The surface this nanobody covers on its target, a YCII-related domain-containing protein from Micrococcales, consists mostly of β-strands, bordered by helices and short loops. It mixes acidic side chains with threonines and nonpolar patches.

Target sequence: MTTYAVTYVYDARSAERDTHRPAHRGFLAGLYAAGVLLASGPVADGDMQGALLIIEAGSAEKVAAILDTDPFAVNDLVADRAITEWAVVFGPWSS

Starting nanobody: QLQLVESGGGLVQPGGSLRLSCEASGFTVGYYRTGWYRQAPGKQRELVAYITWKDRTKYADSVKGRFTISRDNAKNTVYLQMNSLRPEDTAIYYCAKSSGLSLSLSFDYWGKGTPVTVSS

All structures and binding outcomes here come from a predictive model, and none is measured. Residues are numbered sequentially along each chain, without an antibody numbering scheme.

At the start, the binder's CDR1 sets Tyr31 against target Ala60 and pairs Arg33 with target Asp80. In CDR2, Thr52 and Trp53 also lie against that aspartate, while Lys54 and Arg56 form salt bridges to target Asp76. In CDR3, the Gly100 backbone bonds to target Thr7, Leu101 touches target Thr84, and Leu103 rests along the target stretch from Val43 to Gly50. Each mutant is built on and compared with the incumbent, the best design so far.

Problem. In which direction does p.Trp53Phe + p.Ser104Arg push predicted binding?

Solution. Upward, and this mutant becomes the incumbent. In CDR2, the smaller Phe53 ring keeps tryptophan's packing on target Val78, Asp80 and Arg81. In CDR3, where serine has no lasting contact, Arg104 forms salt bridges to target Asp45 and Asp47, bonds to the Asp45 backbone and lies against Met48. A long cation plausibly suits this acidic edge, although the two replacements are not separated.

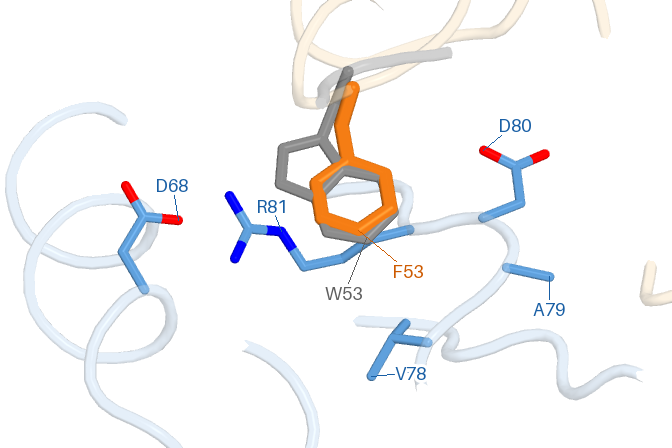
Replacement p.Trp53Phe near target Val78, Asp80 and Arg81, with the old side chain gray, the new one orange and target residues blue. Throughout, dashed lines are the polar contacts of just the one model drawn; only those that persist from model to model count as bonds in the text.

Problem. Can you tell me whether p.Thr52Ile + p.Phe53Trp improves or worsens binding?

Solution. It improves predicted binding, and both replacements carry forward. Ile52 gives up threonine's hydrogen bond to target Asp80 but still leans on it, and the restored Trp53 covers the same residues as phenylalanine. Binder Tyr31 trades a bond to the target Glu61 backbone for packing, and binder Leu103 picks up target Gly50. The hydrogen bond from position 52 appears dispensable.

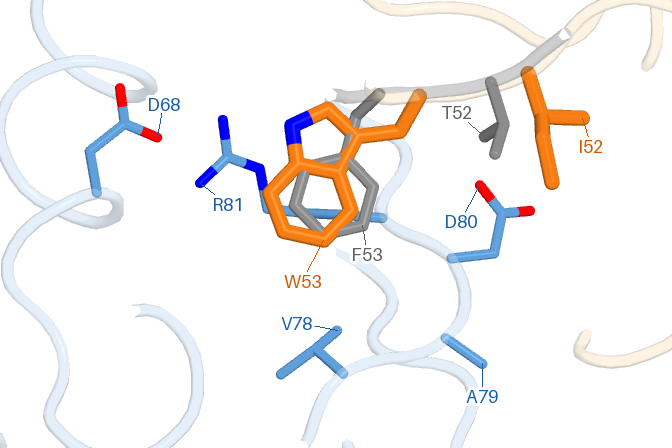
Replacements p.Thr52Ile + p.Phe53Trp near target Val78, Asp80 and Arg81.

Problem. I would be grateful to learn whether p.Arg56Tyr + p.Leu103Phe is expected to keep, gain or lose binding.

Solution. It is expected to lose a great deal, so the incumbent stays. There, binder Arg56 pairs with target Asp76 and bonds to the Val78 and Ala79 backbone, while binder Leu103 nestles against target Val43, Ala44, Asp45, Met48, Gln49 and Gly50. The mutant cannot be placed reliably, so lost charge and awkward ring bulk are only possible causes.

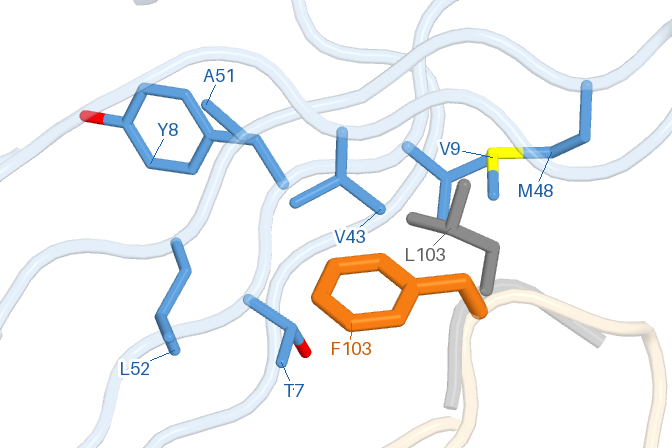
Replacement p.Leu103Phe near target Val9, Val43 and Met48.

Problem. Characterise the effect of p.Arg33Ser + p.Leu103Lys on binding.

Solution. Very unfavourable: predicted binding suffers badly, and the mutant is dropped. No dependable bound structure emerges. Serine cannot supply the salt bridge from binder Arg33 to target Asp80, and lysine would bring a charge to leucine's place beside target Val43 and Met48. Either could be costly.

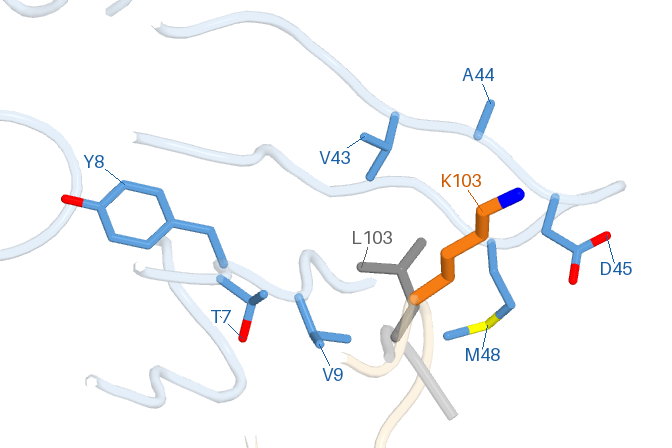
Replacement p.Leu103Lys near target Val43, Asp45 and Met48.

Problem. In which direction does p.Tyr31Val + p.Arg56Ile push predicted binding?

Solution. Steeply downward, and the incumbent holds. Val31 still touches target Ala60 and Glu61, but loses tyrosine's reach to Ala64 and Ile83, along with the main-chain bond to Ile83. Ile56 retains none of arginine's polar contacts, and binder Tyr32 and Leu103 also shed packing. New contacts from binder Thr28 to target Glu61 and from binder Trp53 to target Ala73 apparently fail to compensate.

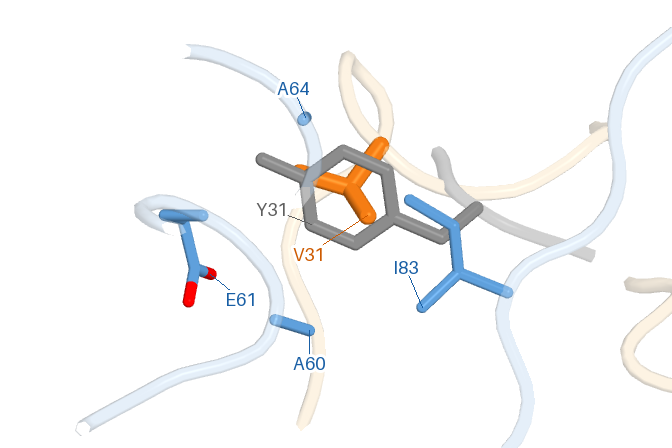
Replacement p.Tyr31Val near target Ala60, Glu61, Ala64 and Ile83.

Problem. Does p.Gly100Leu + p.Ser102Phe improve or worsen binding?

Solution. It greatly worsens modelled binding and is set aside. Leu100 keeps the backbone bond to target Thr7 and adds packing on Ala82, whereas Phe102 finds no stable partner where serine grazes Thr7. Binder Leu101 slips off target Thr84, and binder Tyr31 off target Glu61. The added bulk, or the loss of glycine's backbone freedom, may distort CDR3.

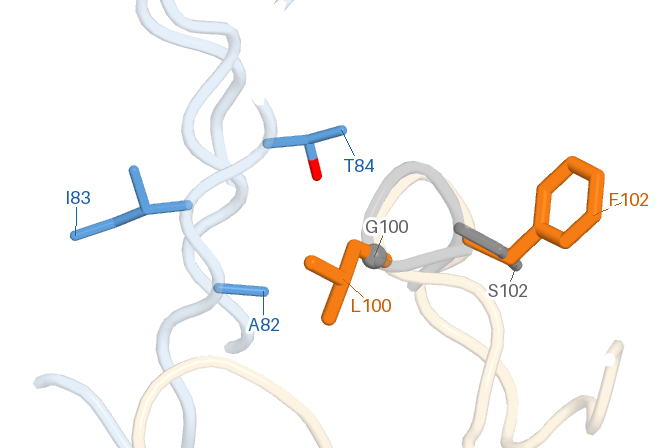
Replacements p.Gly100Leu + p.Ser102Phe near target Ala82, Ile83 and Thr84.

Problem. Is the p.Arg56Ser + p.Leu103Phe mutant expected to keep, gain or lose binding?

Solution. A heavy loss is expected, leaving the incumbent in place. Ser56 abandons arginine's links to target Asp76, Val78 and Ala79. Phe103 keeps target Val43 and Met48 but shifts toward Thr7, Val9 and Ala51, and its binder neighbour Arg104 stops packing against target Asp45 and Met48. The rigid ring seems to seat the loop differently from leucine.

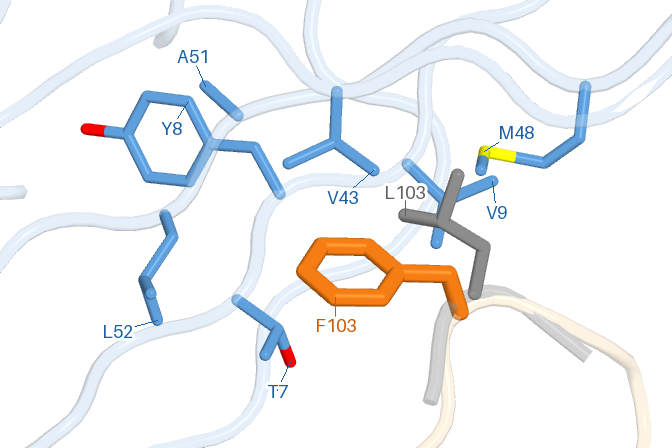
Replacement p.Leu103Phe near target Thr7, Val9, Val43, Met48 and Ala51.

Problem. Characterise the effect of p.Tyr31Asn + p.Arg33Ser on binding.

Solution. Unfavourable: computed binding suffers, and neither replacement is kept. Asn31 preserves packing and the main-chain bond with target Ile83 but leaves the helix bearing Ala60, Glu61 and Ala64. Ser33 offers target Asp80 a hydrogen bond in place of a salt bridge. CDR1 stays engaged, though probably too lightly, with less surface and no charge pairing.

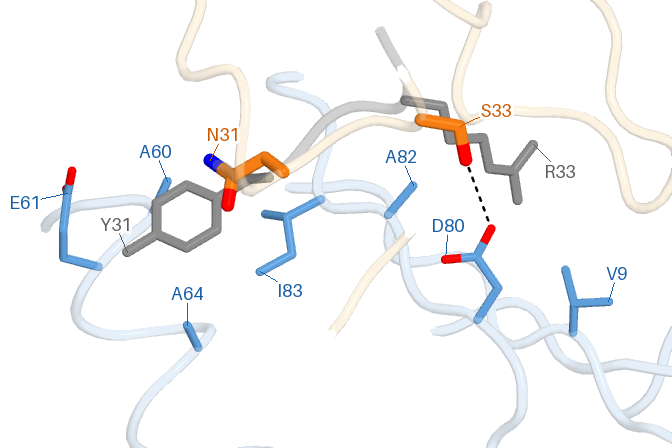
Replacements p.Tyr31Asn + p.Arg33Ser near target Ala60, Glu61, Asp80 and Ile83.

Problem. In which direction does p.Leu101Trp + p.Leu103Gln push predicted binding?

Solution. Far downward, so the incumbent remains. One binder leucine normally rests on target Thr84, the other on the patch around target Val43 and Met48. Tryptophan may be too large for the first site and glutamine too polar for the second, but there is no trustworthy model of the complex to check against.

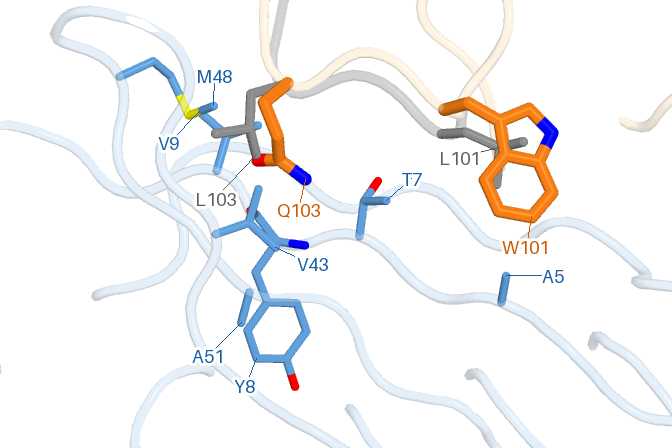
Replacements p.Leu101Trp + p.Leu103Gln near target Ala5, Thr7, Val43 and Met48.

Problem. Can you tell me whether p.Arg56Met + p.Leu101His improves or worsens binding?

Solution. It severely worsens predicted binding and is discarded. Methionine is long but lacks the charge and donor groups that binder Arg56 presents to target Asp76 and the nearby backbone. Histidine substitutes a polar ring for the leucine on target Thr84. The mutant's placement is uncertain, so these are chemical arguments only.

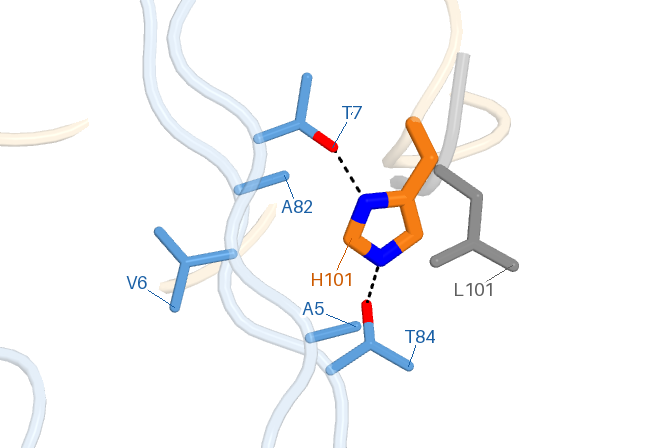
Replacement p.Leu101His near target Ala5, Thr7 and Thr84.

Problem. I would be grateful to learn whether p.Gly30Ser + p.Trp53Phe is expected to keep, gain or lose binding.

Solution. It is expected to keep about the same binding, which does not displace the incumbent. Binder position 30 has no persistent contact as glycine or serine. Phe53 again covers target Val78, Asp80 and Arg81, suggesting that either aromatic ring serves. Binder Leu103 lets go of target Gly50 at no evident cost.

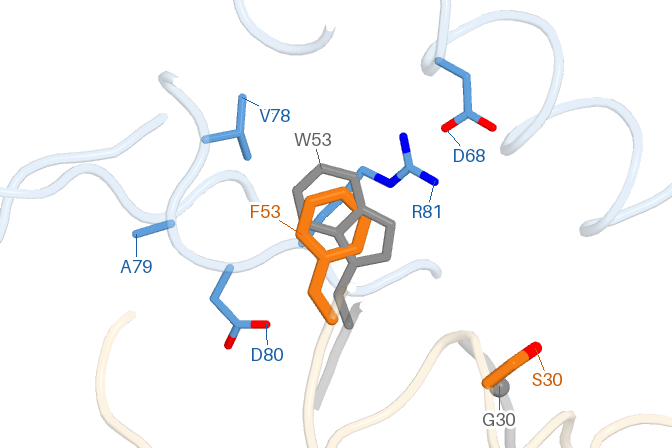
Replacements p.Gly30Ser + p.Trp53Phe, with target Val78, Asp80 and Arg81.

Problem. Characterise the effect of p.Arg56Asn + p.Leu103Ile on binding.

Solution. Unfavourable: modelled binding declines, and the incumbent stands. Ile103 retains all of leucine's partners and adds target Thr7 and Val9. The short, neutral Asn56 only brushes target Ala79, losing the salt bridge and backbone bonds. The contacts point toward position 56, though isoleucine's different branching could also contribute.

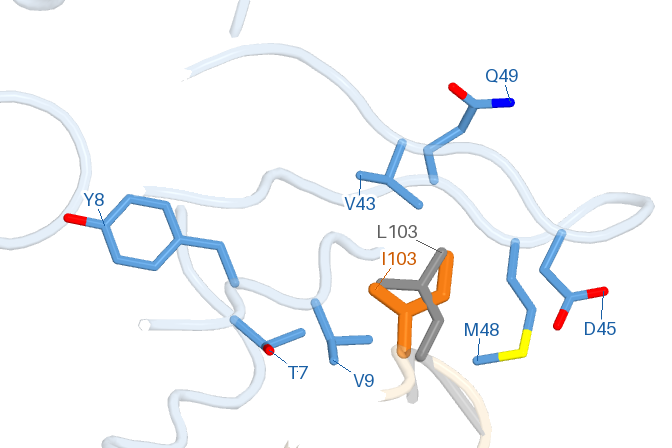
Replacement p.Leu103Ile near target Thr7, Val9, Val43 and Met48.

Problem. In which direction does p.Leu101Ser + p.Ser102Gly push predicted binding?

Solution. Downward, and the mutant is dropped. Ser101 takes over the backbone bond to target Thr7 from binder Gly100, while Gly102 skims that threonine as serine does. Binder Leu103 gains target Val9, but target Thr84 loses its cover from both binder Leu101 and Tyr32. Reduced packing and a floppier loop are plausible causes.

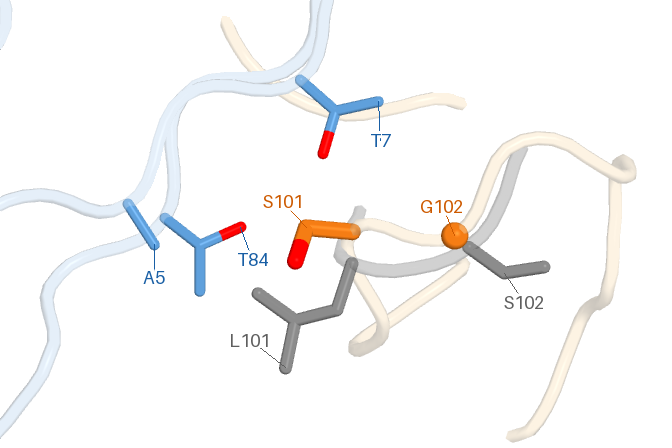
Replacements p.Leu101Ser + p.Ser102Gly near target Ala5, Thr7 and Thr84.

Problem. Does p.Arg33Tyr + p.Arg56Tyr improve or worsen binding?

Solution. It sharply worsens predicted binding, and the incumbent continues. The two binder arginines pair with target Asp80 and Asp76 respectively. Tyrosine can donate a hydrogen bond but cannot balance a negative charge, which may explain the loss, although no convincing bound arrangement is available to inspect.

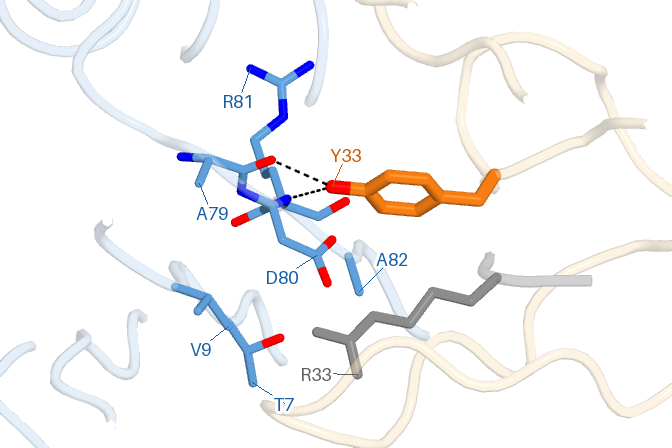
Replacement p.Arg33Tyr near target Ala79, Asp80 and Ala82.

Problem. Characterise the effect of p.Leu103Tyr + p.Arg104Ser on binding.

Solution. Very unfavourable: computed binding falls a long way, and neither replacement survives. Tyr103 keeps target Val43 and Met48 but turns toward Thr7, Tyr8 and Ala51, bonding to the Ala51 backbone. Ser104 forfeits arginine's hold on target Asp45 and Met48. The shift resembles that of phenylalanine at 103, suggesting that rings fit leucine's site poorly.

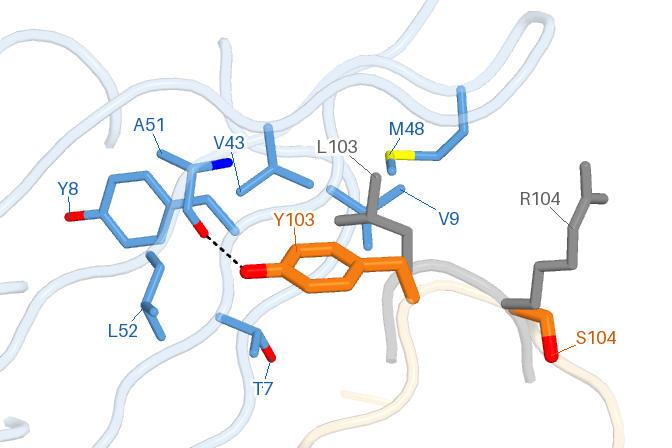
Replacements p.Leu103Tyr + p.Arg104Ser near target Tyr8, Val43, Met48 and Ala51.

Problem. In which direction does p.Tyr32Phe + p.Arg104Leu push predicted binding?

Solution. Downward, so the incumbent is retained. In CDR1, Phe32 lacks tyrosine's hydroxyl and keeps target Thr84 while losing Ile83. Leu104 still touches target Asp45, but without the salt bridge, backbone bond or Met48 contact. Both replacements strip polar groups from the interface, and either may be responsible.

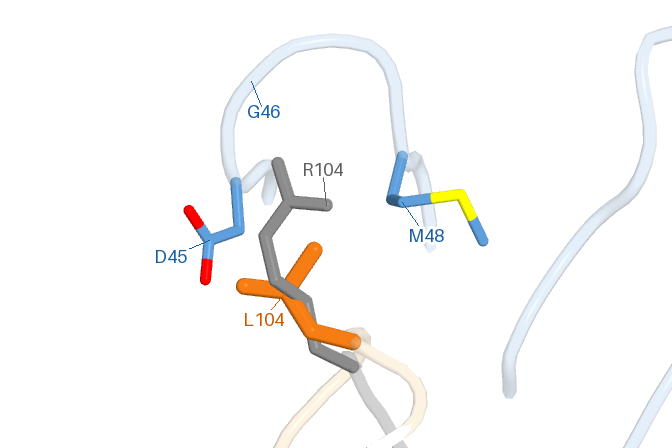
Replacement p.Arg104Leu near target Asp45, Gly46 and Met48.

Problem. Can you tell me whether p.Arg56Lys + p.Gly100Ser improves or worsens binding?

Solution. It worsens modelled binding and is not adopted. Despite its charge, Lys56 keeps only the bond to the target Ala79 backbone, perhaps because one amine cannot span partners as arginine's broad guanidinium does. Ser100 maintains the bond to target Thr7 and adds one to Thr84, but binder Leu101 leaves Thr84, just as with leucine at 100.

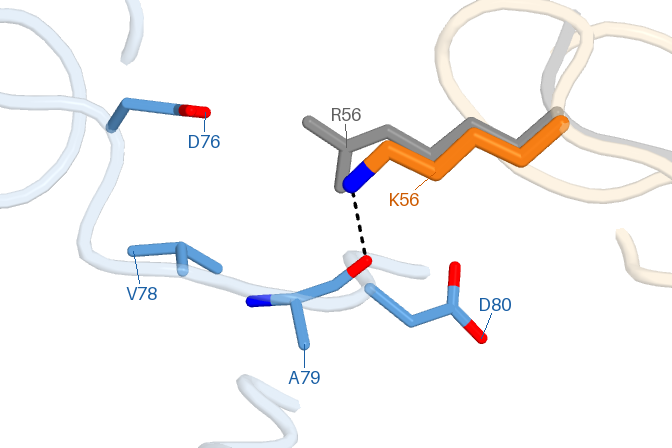
Replacement p.Arg56Lys near target Asp76, Val78 and Ala79.

Problem. Is the p.Tyr32His + p.Ser98Asp mutant expected to keep, gain or lose binding?

Solution. It is expected to gain, and becomes the incumbent. Where tyrosine simply lies against target Ile83 and Thr84, His32 hydrogen-bonds to the Ile83 backbone and to Thr84 while still packing on the latter. A compact ring able to donate and accept hydrogen bonds plausibly suits this strand. Binder position 98, in CDR3, has no regular target contact before or after, though aspartate could act indirectly.

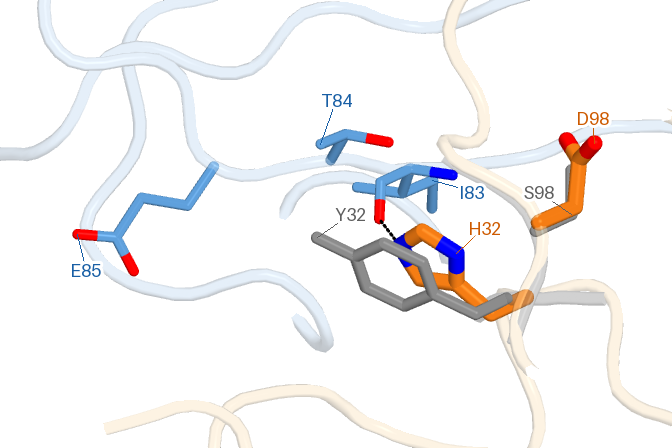
Replacements p.Tyr32His + p.Ser98Asp, with target Ile83, Thr84 and Glu85.

Problem. Characterise the effect of p.Trp53Phe + p.Arg104Ser on binding.

Solution. Neutral: predicted binding is about unaltered, and the incumbent stays. Phe53 preserves the aromatic packing and adds a bond from its backbone to target Asp80. Ser104 scarcely reaches target Asp45 and Met48, and the salt bridges to Asp45 and Asp47 vanish. The contacts do not readily explain why this costs so little, but Arg104 appears dispensable in this setting.

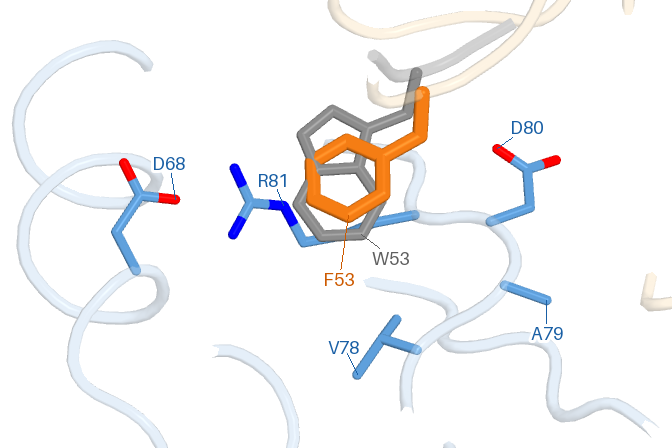
Replacement p.Trp53Phe near target Val78, Asp80 and Arg81.

The best design overall carries p.Tyr32His + p.Thr52Ile + p.Ser98Asp + p.Ser104Arg. It is predicted to bind far better than the start, with a confidently modelled interface.

Final sequence: QLQLVESGGGLVQPGGSLRLSCEASGFTVGYHRTGWYRQAPGKQRELVAYIIWKDRTKYADSVKGRFTISRDNAKNTVYLQMNSLRPEDTAIYYCAKDSGLSLRLSFDYWGKGTPVTVSS

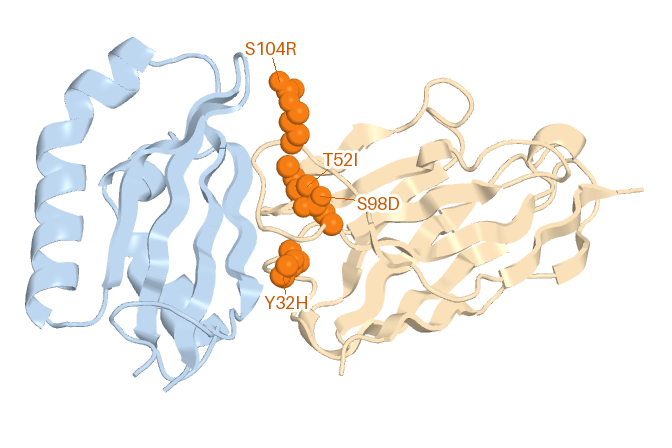
The whole final complex, with the target pale blue, the binder pale orange and side chains that differ from the start as orange spheres.

The predictions favour a binder that meets the target's aspartates with positive charge: Arg33 at target Asp80, and Lys54 and Arg56 around target Asp76. Every mutant lacking either arginine fares worse, although Arg56 keeps only its bond to the target Ala79 backbone in the final model. Because replacements always come in pairs, preferences at single positions remain inferences.

In CDR1, they favour Tyr31, which spans the target helix and Ile83, and a hydrogen-bonding His32, tested together with Asp98. In CDR2, they favour Ile52 beside an aromatic residue at 53, either tryptophan or phenylalanine. In CDR3, they favour glycine at 100, leucine at 101 against target Thr84, and leucine at 103 against target Val43 and Met48. Binder Arg104 complements target Asp45 and Asp47 but seems less essential. The changes to avoid are neutral residues at 33 or 56, a small side chain at 31, rings or polar groups at 101 or 103, and added bulk at 100 and 102.